Researcher: A leucine on a loop of the target sits amid several nanobody side chains. The target is a calcineurin-like phosphoesterase domain-containing protein from a Chloroflexota bacterium.

Its sequence is: MIIVALTDLHGSTDHLSTATTDLAAADLVLLCGDITHFGHRADAARVIEAVRTYNQRILAVAGNCDHPDVADYLLEEDIDLHRRHLMVGGIAFAGLGGALPGPGWSPNQYSETEARRMLDEIAIGLPPDVPSVLVSHQPPFDTATDLVRVGHHVGSEAVLGFIRHQQPLYCFTGHIHESRGVDAVGLTTVINPGPFRHGHYAVVDTERETVNLRQVATGG

The starting nanobody is: QVQLQESGGGLVQPGGSLRLSCAASGSISNFLDMGWYRQAPGKQRELVAAITNRGKTNYADSVKGRFTISRDNAKNTVYLQMNSLKPEDTAVYYCTALYAEDLRRYWGQGTQVTVSS

What surrounds that leucine?

Modeller: It is target L187, contacted by binder D33, Y37, L47, A50 and T96. Nearby, CDR2 reaches target D142 and R164, while CDR3 runs along the strand holding E209 to V211. Numbering is sequential along each chain. All structures and outcomes here are computed, and none is measured. Each candidate is compared with the parent, the best design so far, and its swaps are kept only if it comes out ahead.

Researcher: What does L32I/A50V do?

Modeller: It is expected to be a much weaker binder. In the parent, L32 in CDR1 rests on target V182 and D183, and A50 in CDR2 lies against G186 and L187. The candidate has no reliable placement. Both new side chains branch near the backbone and may fit poorly, but their effects cannot be separated.

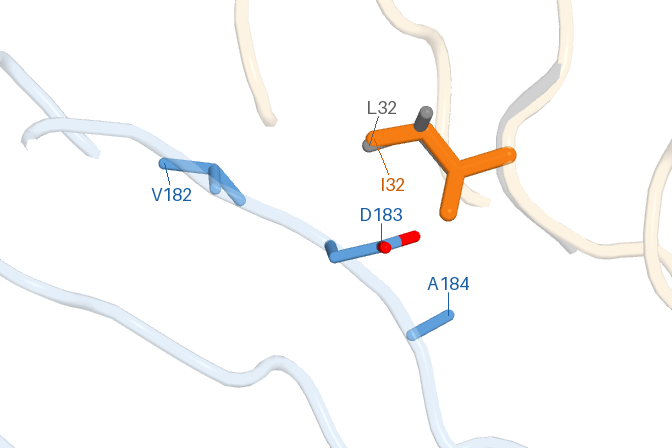
L32I laid onto the parent's pose near target V182, D183 and A184, with the old side chain gray, the new one orange and target residues blue. The close-ups each come from a single predicted structure, whose polar contacts are dashed; only those that persist from model to model count as bonds in the text.

Researcher: And R54Y, in CDR2?

Modeller: The modelled interaction gets far weaker. Binder R54 forms a salt bridge with target D142 and hydrogen bonds to its backbone. With tyrosine, no dependable complex emerges, plausibly because a neutral ring cannot replace that charge pairing.

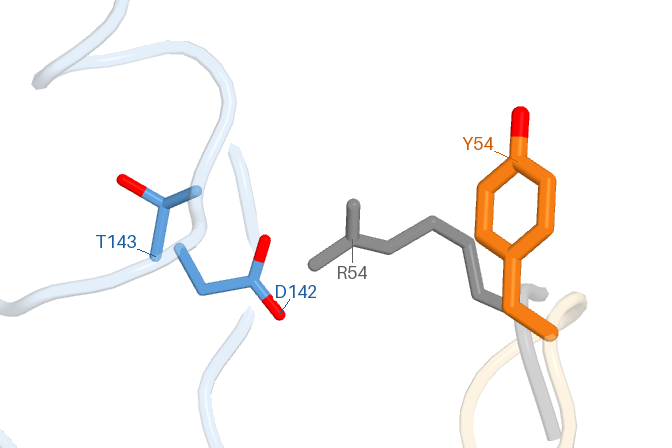
R54Y overlaid on the parent's pose beside target D142 and T143.

Researcher: How does S29L/K56S fare?

Modeller: It comes out ahead in the prediction and becomes the parent. Binder position 56 trades a salt bridge with target D142 for a hydrogen bond to R164, while R54 loses its bond to the D142 backbone. Serine may suit the positive R164 better than lysine does. Position 29 in CDR1 has no lasting contact before or after, but neither swap is tested alone, so the credit stays with the pair.

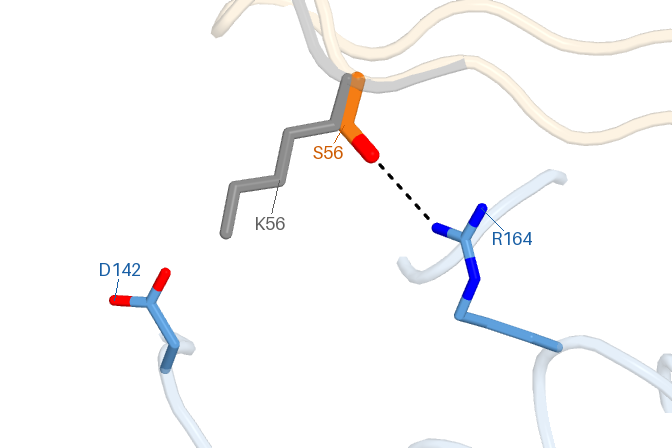
K56S with target D142 and R164.

Researcher: What about G35Y, in CDR1?

Modeller: That candidate is predicted to bind far more weakly. Binder G35 only grazes target L187, and the tyrosine version finds no convincing arrangement. The space over glycine is probably needed for the target's leucine, leaving no room for a ring.

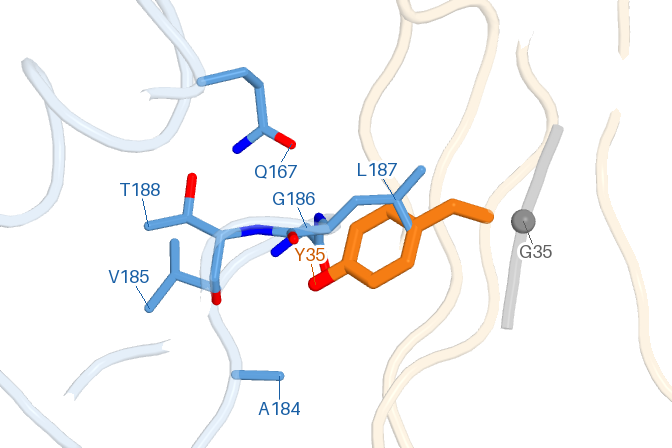
G35Y superimposed on the parent's pose near target G186, L187 and T188.

Researcher: What happens with R104Y, in CDR3?

Modeller: It falls far behind in the prediction. Binder R104 lies against target T210, whereas the candidate cannot be placed with confidence. Arginine's flexibility or charge may matter, though that contact alone does not explain so large a loss.

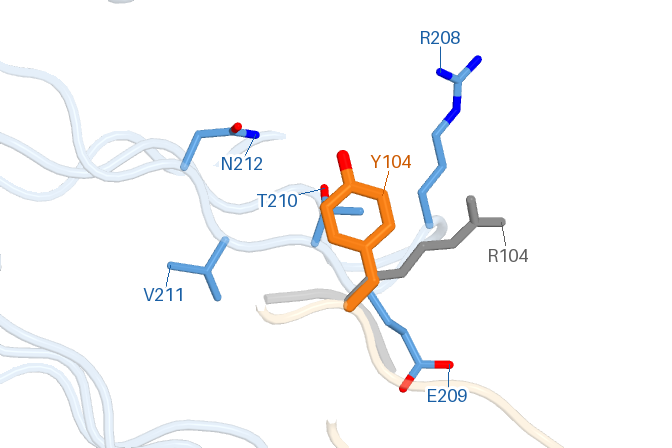
R104Y on the parent's pose, alongside target E209, T210 and V211.

Researcher: And its neighbour, with L103M?

Modeller: A much weaker binder is expected. Binder L103 nestles against target V182 and V211, and its backbone hydrogen bonds to that of V211. Methionine leaves the binding mode uncertain. It is hydrophobic too, so I infer that a longer, unbranched chain suits these valines less than a compact, branched one.

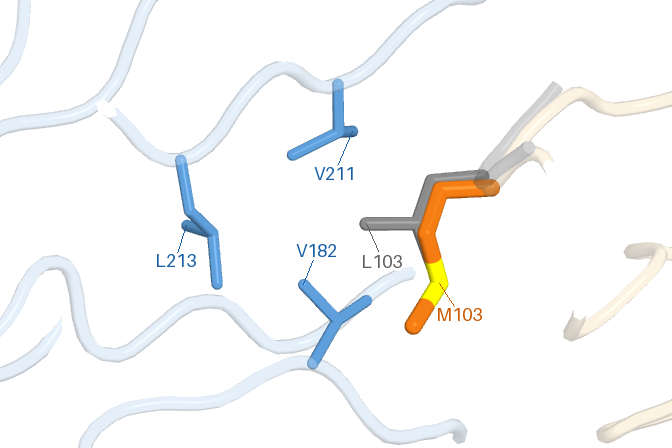
L103M with target V182, V211 and L213.

Researcher: What does A50Y give?

Modeller: The modelled interaction weakens sharply. Binder A50 sits against target G186 and L187, and tyrosine yields no trustworthy complex. A methyl group lets that loop come close, while a ring would probably push it away. The earlier candidate containing A50V is consistent with limited room.

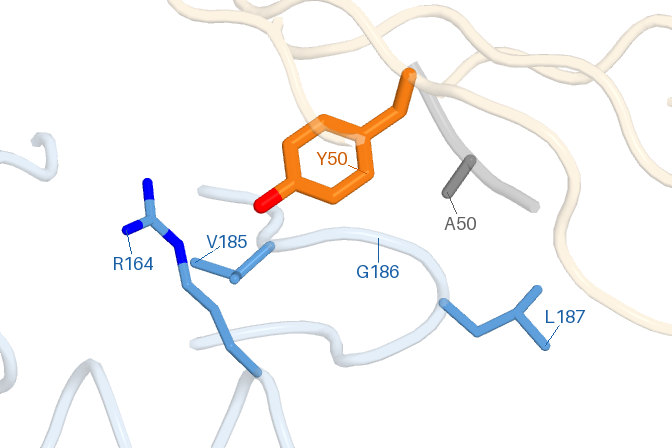
A50Y with target R164, G186 and L187.

Researcher: How about L32Y?

Modeller: It is predicted to bind much more weakly. The parent's leucine covers target V182 and D183, but with tyrosine the nanobody has no well-defined position. This shallow strand surface may favor leucine's shape over a longer, rigid ring.

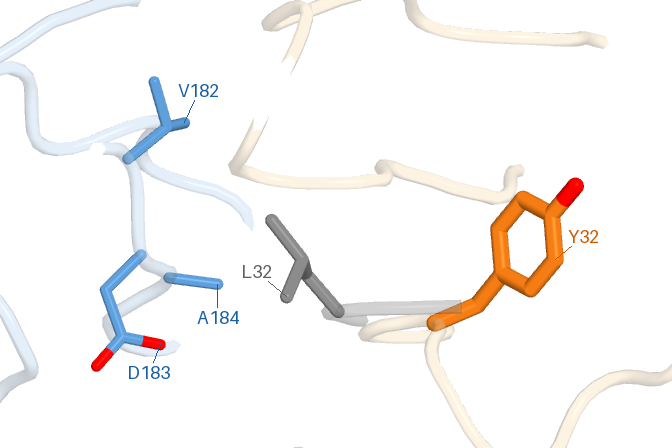
L32Y laid onto the parent's pose by target V182, D183 and A184.

Researcher: Where does R54K/N58G land?

Modeller: Far behind in the prediction. In this parent, binder R54 forms a salt bridge with target D183, while N58 hydrogen bonds to the R164 backbone and leans on R164 and G186. No reliable complex is found. Lysine keeps the charge but lacks arginine's broad bonding group, and glycine removes the amide altogether. Either could be responsible.

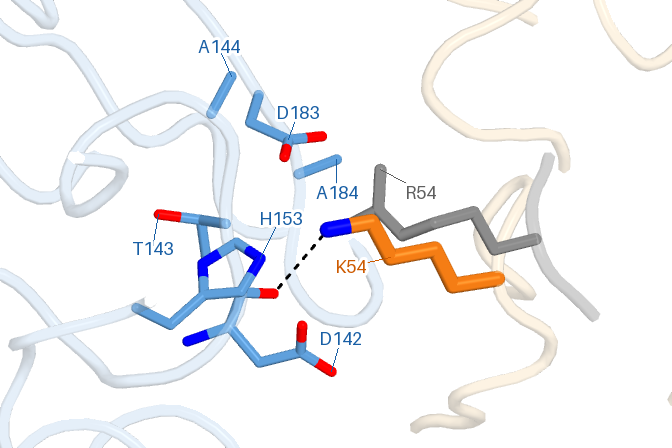
R54K near target D142, D183 and A184.

Researcher: What is the result of D33N, in CDR1?

Modeller: It is expected to be a stronger binder, and becomes the parent. Binder N33 keeps the aspartate's contacts with target A184 and L187 and adds a hydrogen bond to the G186 backbone. Asparagine is about the same size but can donate a hydrogen bond. It probably also avoids the cost of burying a charge against nonpolar side chains.

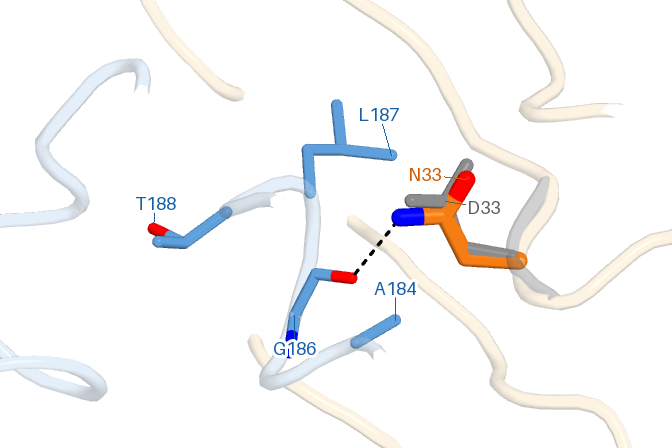
D33N with target A184, G186 and L187.

Researcher: And T96A, in CDR3?

Modeller: The modelled interaction gets weaker. Binder T96 presses against target L187, which alanine hardly reaches. Binder R105 gains a hydrogen bond to target T189 and a salt bridge with E209, but these apparently do not make up for the looser fit around the leucine.

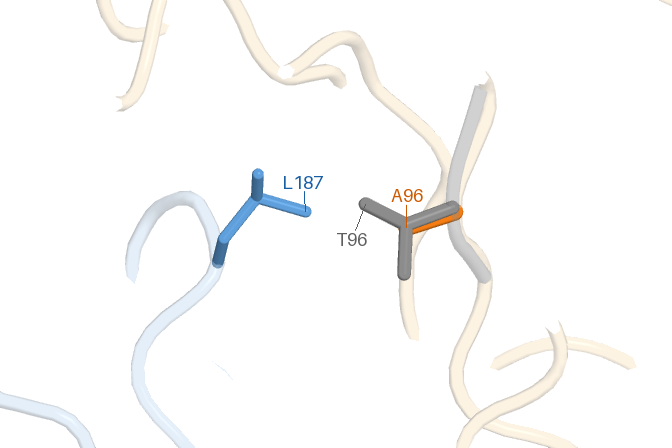
T96A beside target L187.

Researcher: What does L103V do?

Modeller: Predicted binding is essentially unchanged, so the parent keeps its leucine. Valine preserves the contacts with target V182 and V211 and the backbone bond to V211. Taken with the methionine result, this suggests that a compact, branched side chain is enough here.

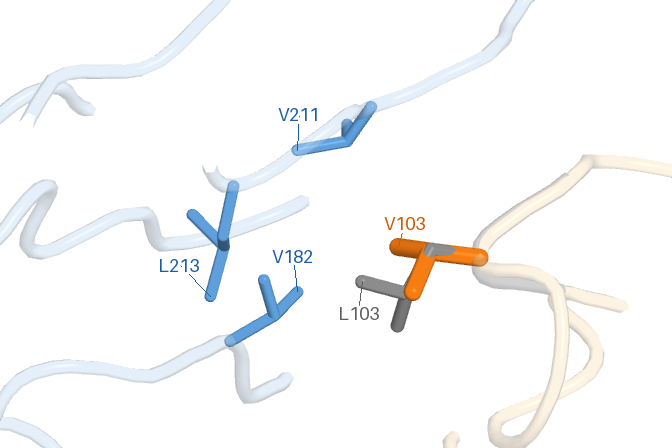
L103V with target V182, V211 and L213.

Researcher: And L32A/L103G together?

Modeller: That pair comes out far behind in the prediction. Binder A32 loses steady contact with the target, and G103 merely brushes V182, T189 and E209, without the backbone bond to V211. The nanobody shifts: N33 leaves target A184 and L187, L47 leaves L187, and L98 moves onto A184 and L187. Binder E46 also approaches the like-charged target D129. Removing both leucines from V182 probably loosens an anchor, though neither swap is isolated.

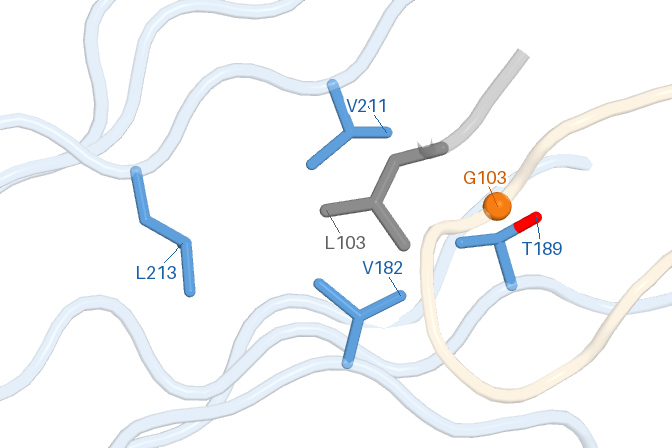
L103G with target V182, T189, V211 and L213.

Researcher: How does T96F/R105I compare?

Modeller: It is expected to be a far weaker binder. Binder T96 contacts target L187, while R105 hydrogen bonds to the L187 backbone, lies along E209 and pairs with its backbone. The candidate has no credible placement. Phenylalanine could crowd the leucine, and isoleucine has no side-chain hydrogen bond to offer, so both are possible causes.

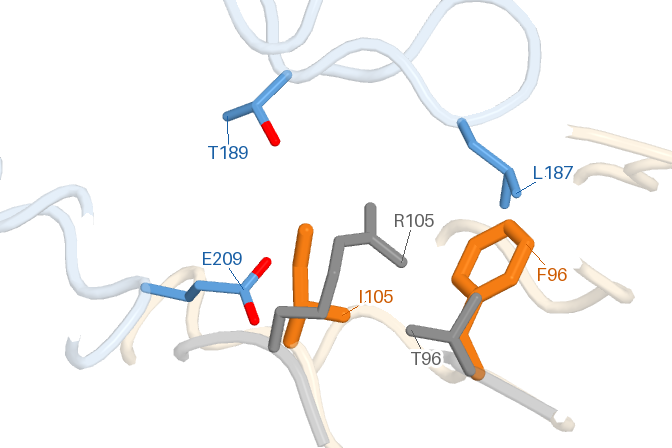
R105I and T96F overlaid on the parent's pose near target L187, T189 and E209.

Researcher: What about N58H/R105F?

Modeller: The modelled interaction becomes much weaker, and the arrangement is uncertain. Rings replace two binder side chains that bond to the target's backbone, N58 at R164 and R105 at L187. Histidine may not reproduce the amide's geometry, and phenylalanine cannot donate such a bond, but their shares of the loss are unknown.

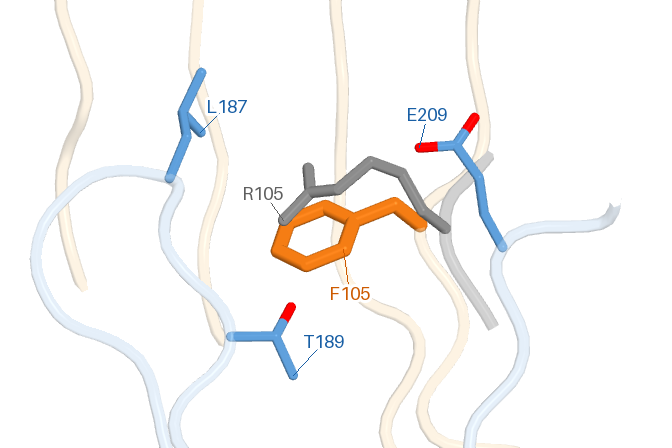
R105F superimposed on the parent's pose by target L187, T189 and E209.

Researcher: And L32V/N58S?

Modeller: It is predicted to bind far more weakly. Binder V32 touches target D183 and A184 but no longer V182. S58 only skims G186, losing asparagine's packing and hydrogen bond at R164, and binder S56 loses its bond to R164 too. The shorter side chains seem to loosen both patches, so neither swap can be singled out.

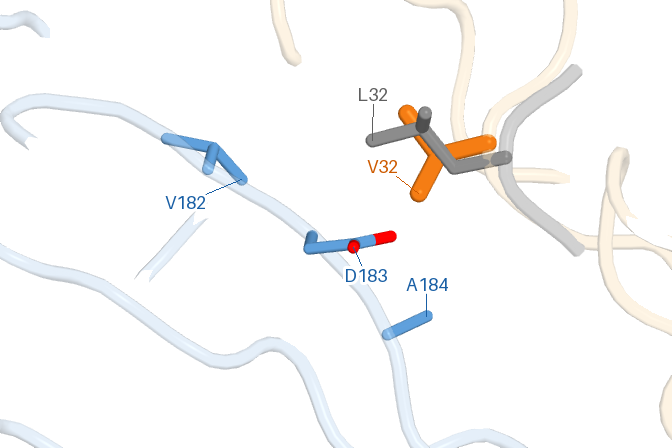
L32V with target V182, D183 and A184.

Researcher: What comes of L32S/L98Y?

Modeller: The candidate ends up far behind in the prediction, with no dependable complex. In the parent, binder L32 covers target V182 and D183, and L98 in CDR3 rests on T189. Serine offers little nonpolar surface, and tyrosine may be too bulky over T189. Either or both could matter.

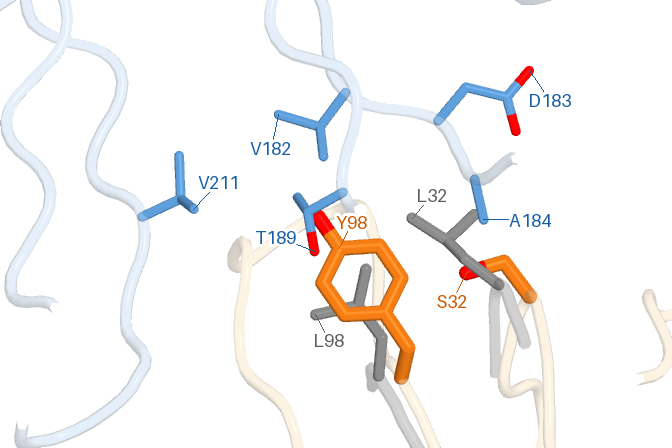
L98Y and L32S laid onto the parent's pose near target V182, D183 and T189.

Researcher: What does R105N do?

Modeller: A much weaker binder is expected. Binder N105 still lies against target E209 and keeps the backbone pairing, but the hydrogen bond to the L187 backbone disappears. Arginine's reach seems important, and its charge beside E209 may help. The isoleucine and phenylalanine candidates fit that reading, though each carries another swap.

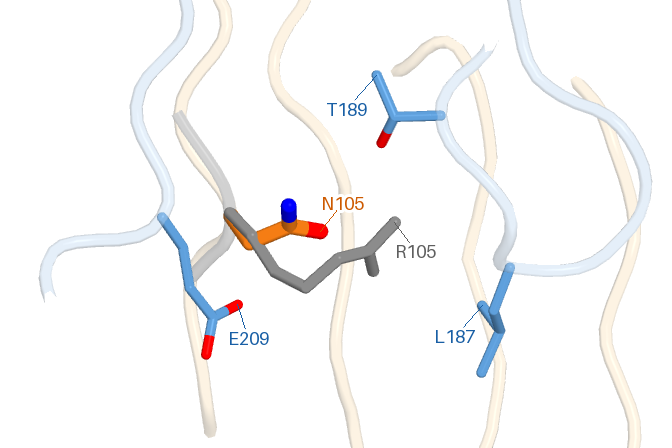
R105N with target L187, T189 and E209.

Researcher: Which design is best overall?

Modeller: The one carrying S29L/D33N/K56S. It is predicted to bind much more tightly than the start, with a confidently modelled interface in which binder R54 forms salt bridges with both target D142 and D183.

Its sequence is: QVQLQESGGGLVQPGGSLRLSCAASGSILNFLNMGWYRQAPGKQRELVAAITNRGSTNYADSVKGRFTISRDNAKNTVYLQMNSLKPEDTAVYYCTALYAEDLRRYWGQGTQVTVSS

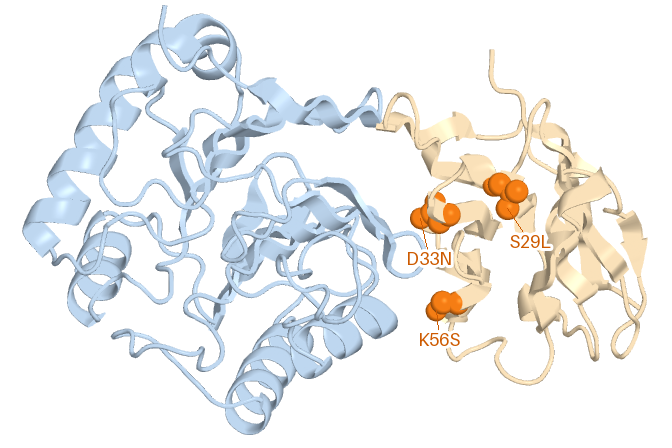
The whole final complex, with the target pale blue, the binder pale orange and side chains that differ from the start as orange spheres.

Researcher: So what does this target want from a binder?

Modeller: The predictions favor a snug pocket around target L187, lined by binder Y37, L47 and T96, with G35 and A50 left small. At binder 33, they prefer a neutral amide that bonds to the G186 backbone. Over target V182 and V211, they favor leucine at binder 32 and leucine or valine at 103.

Around that core, they favor arginine at binder 54 for target D142 and D183, at 104 along T210, and at 105 to reach the L187 backbone while pairing with E209. Target R164 appears to suit serine at binder 56 and asparagine at 58, although that evidence comes from paired swaps.

They disfavor aromatic rings at binder 32, 35, 50, 54 and 104, methionine at 103, and trimming the side chains that cover the target's leucine or reach its backbone.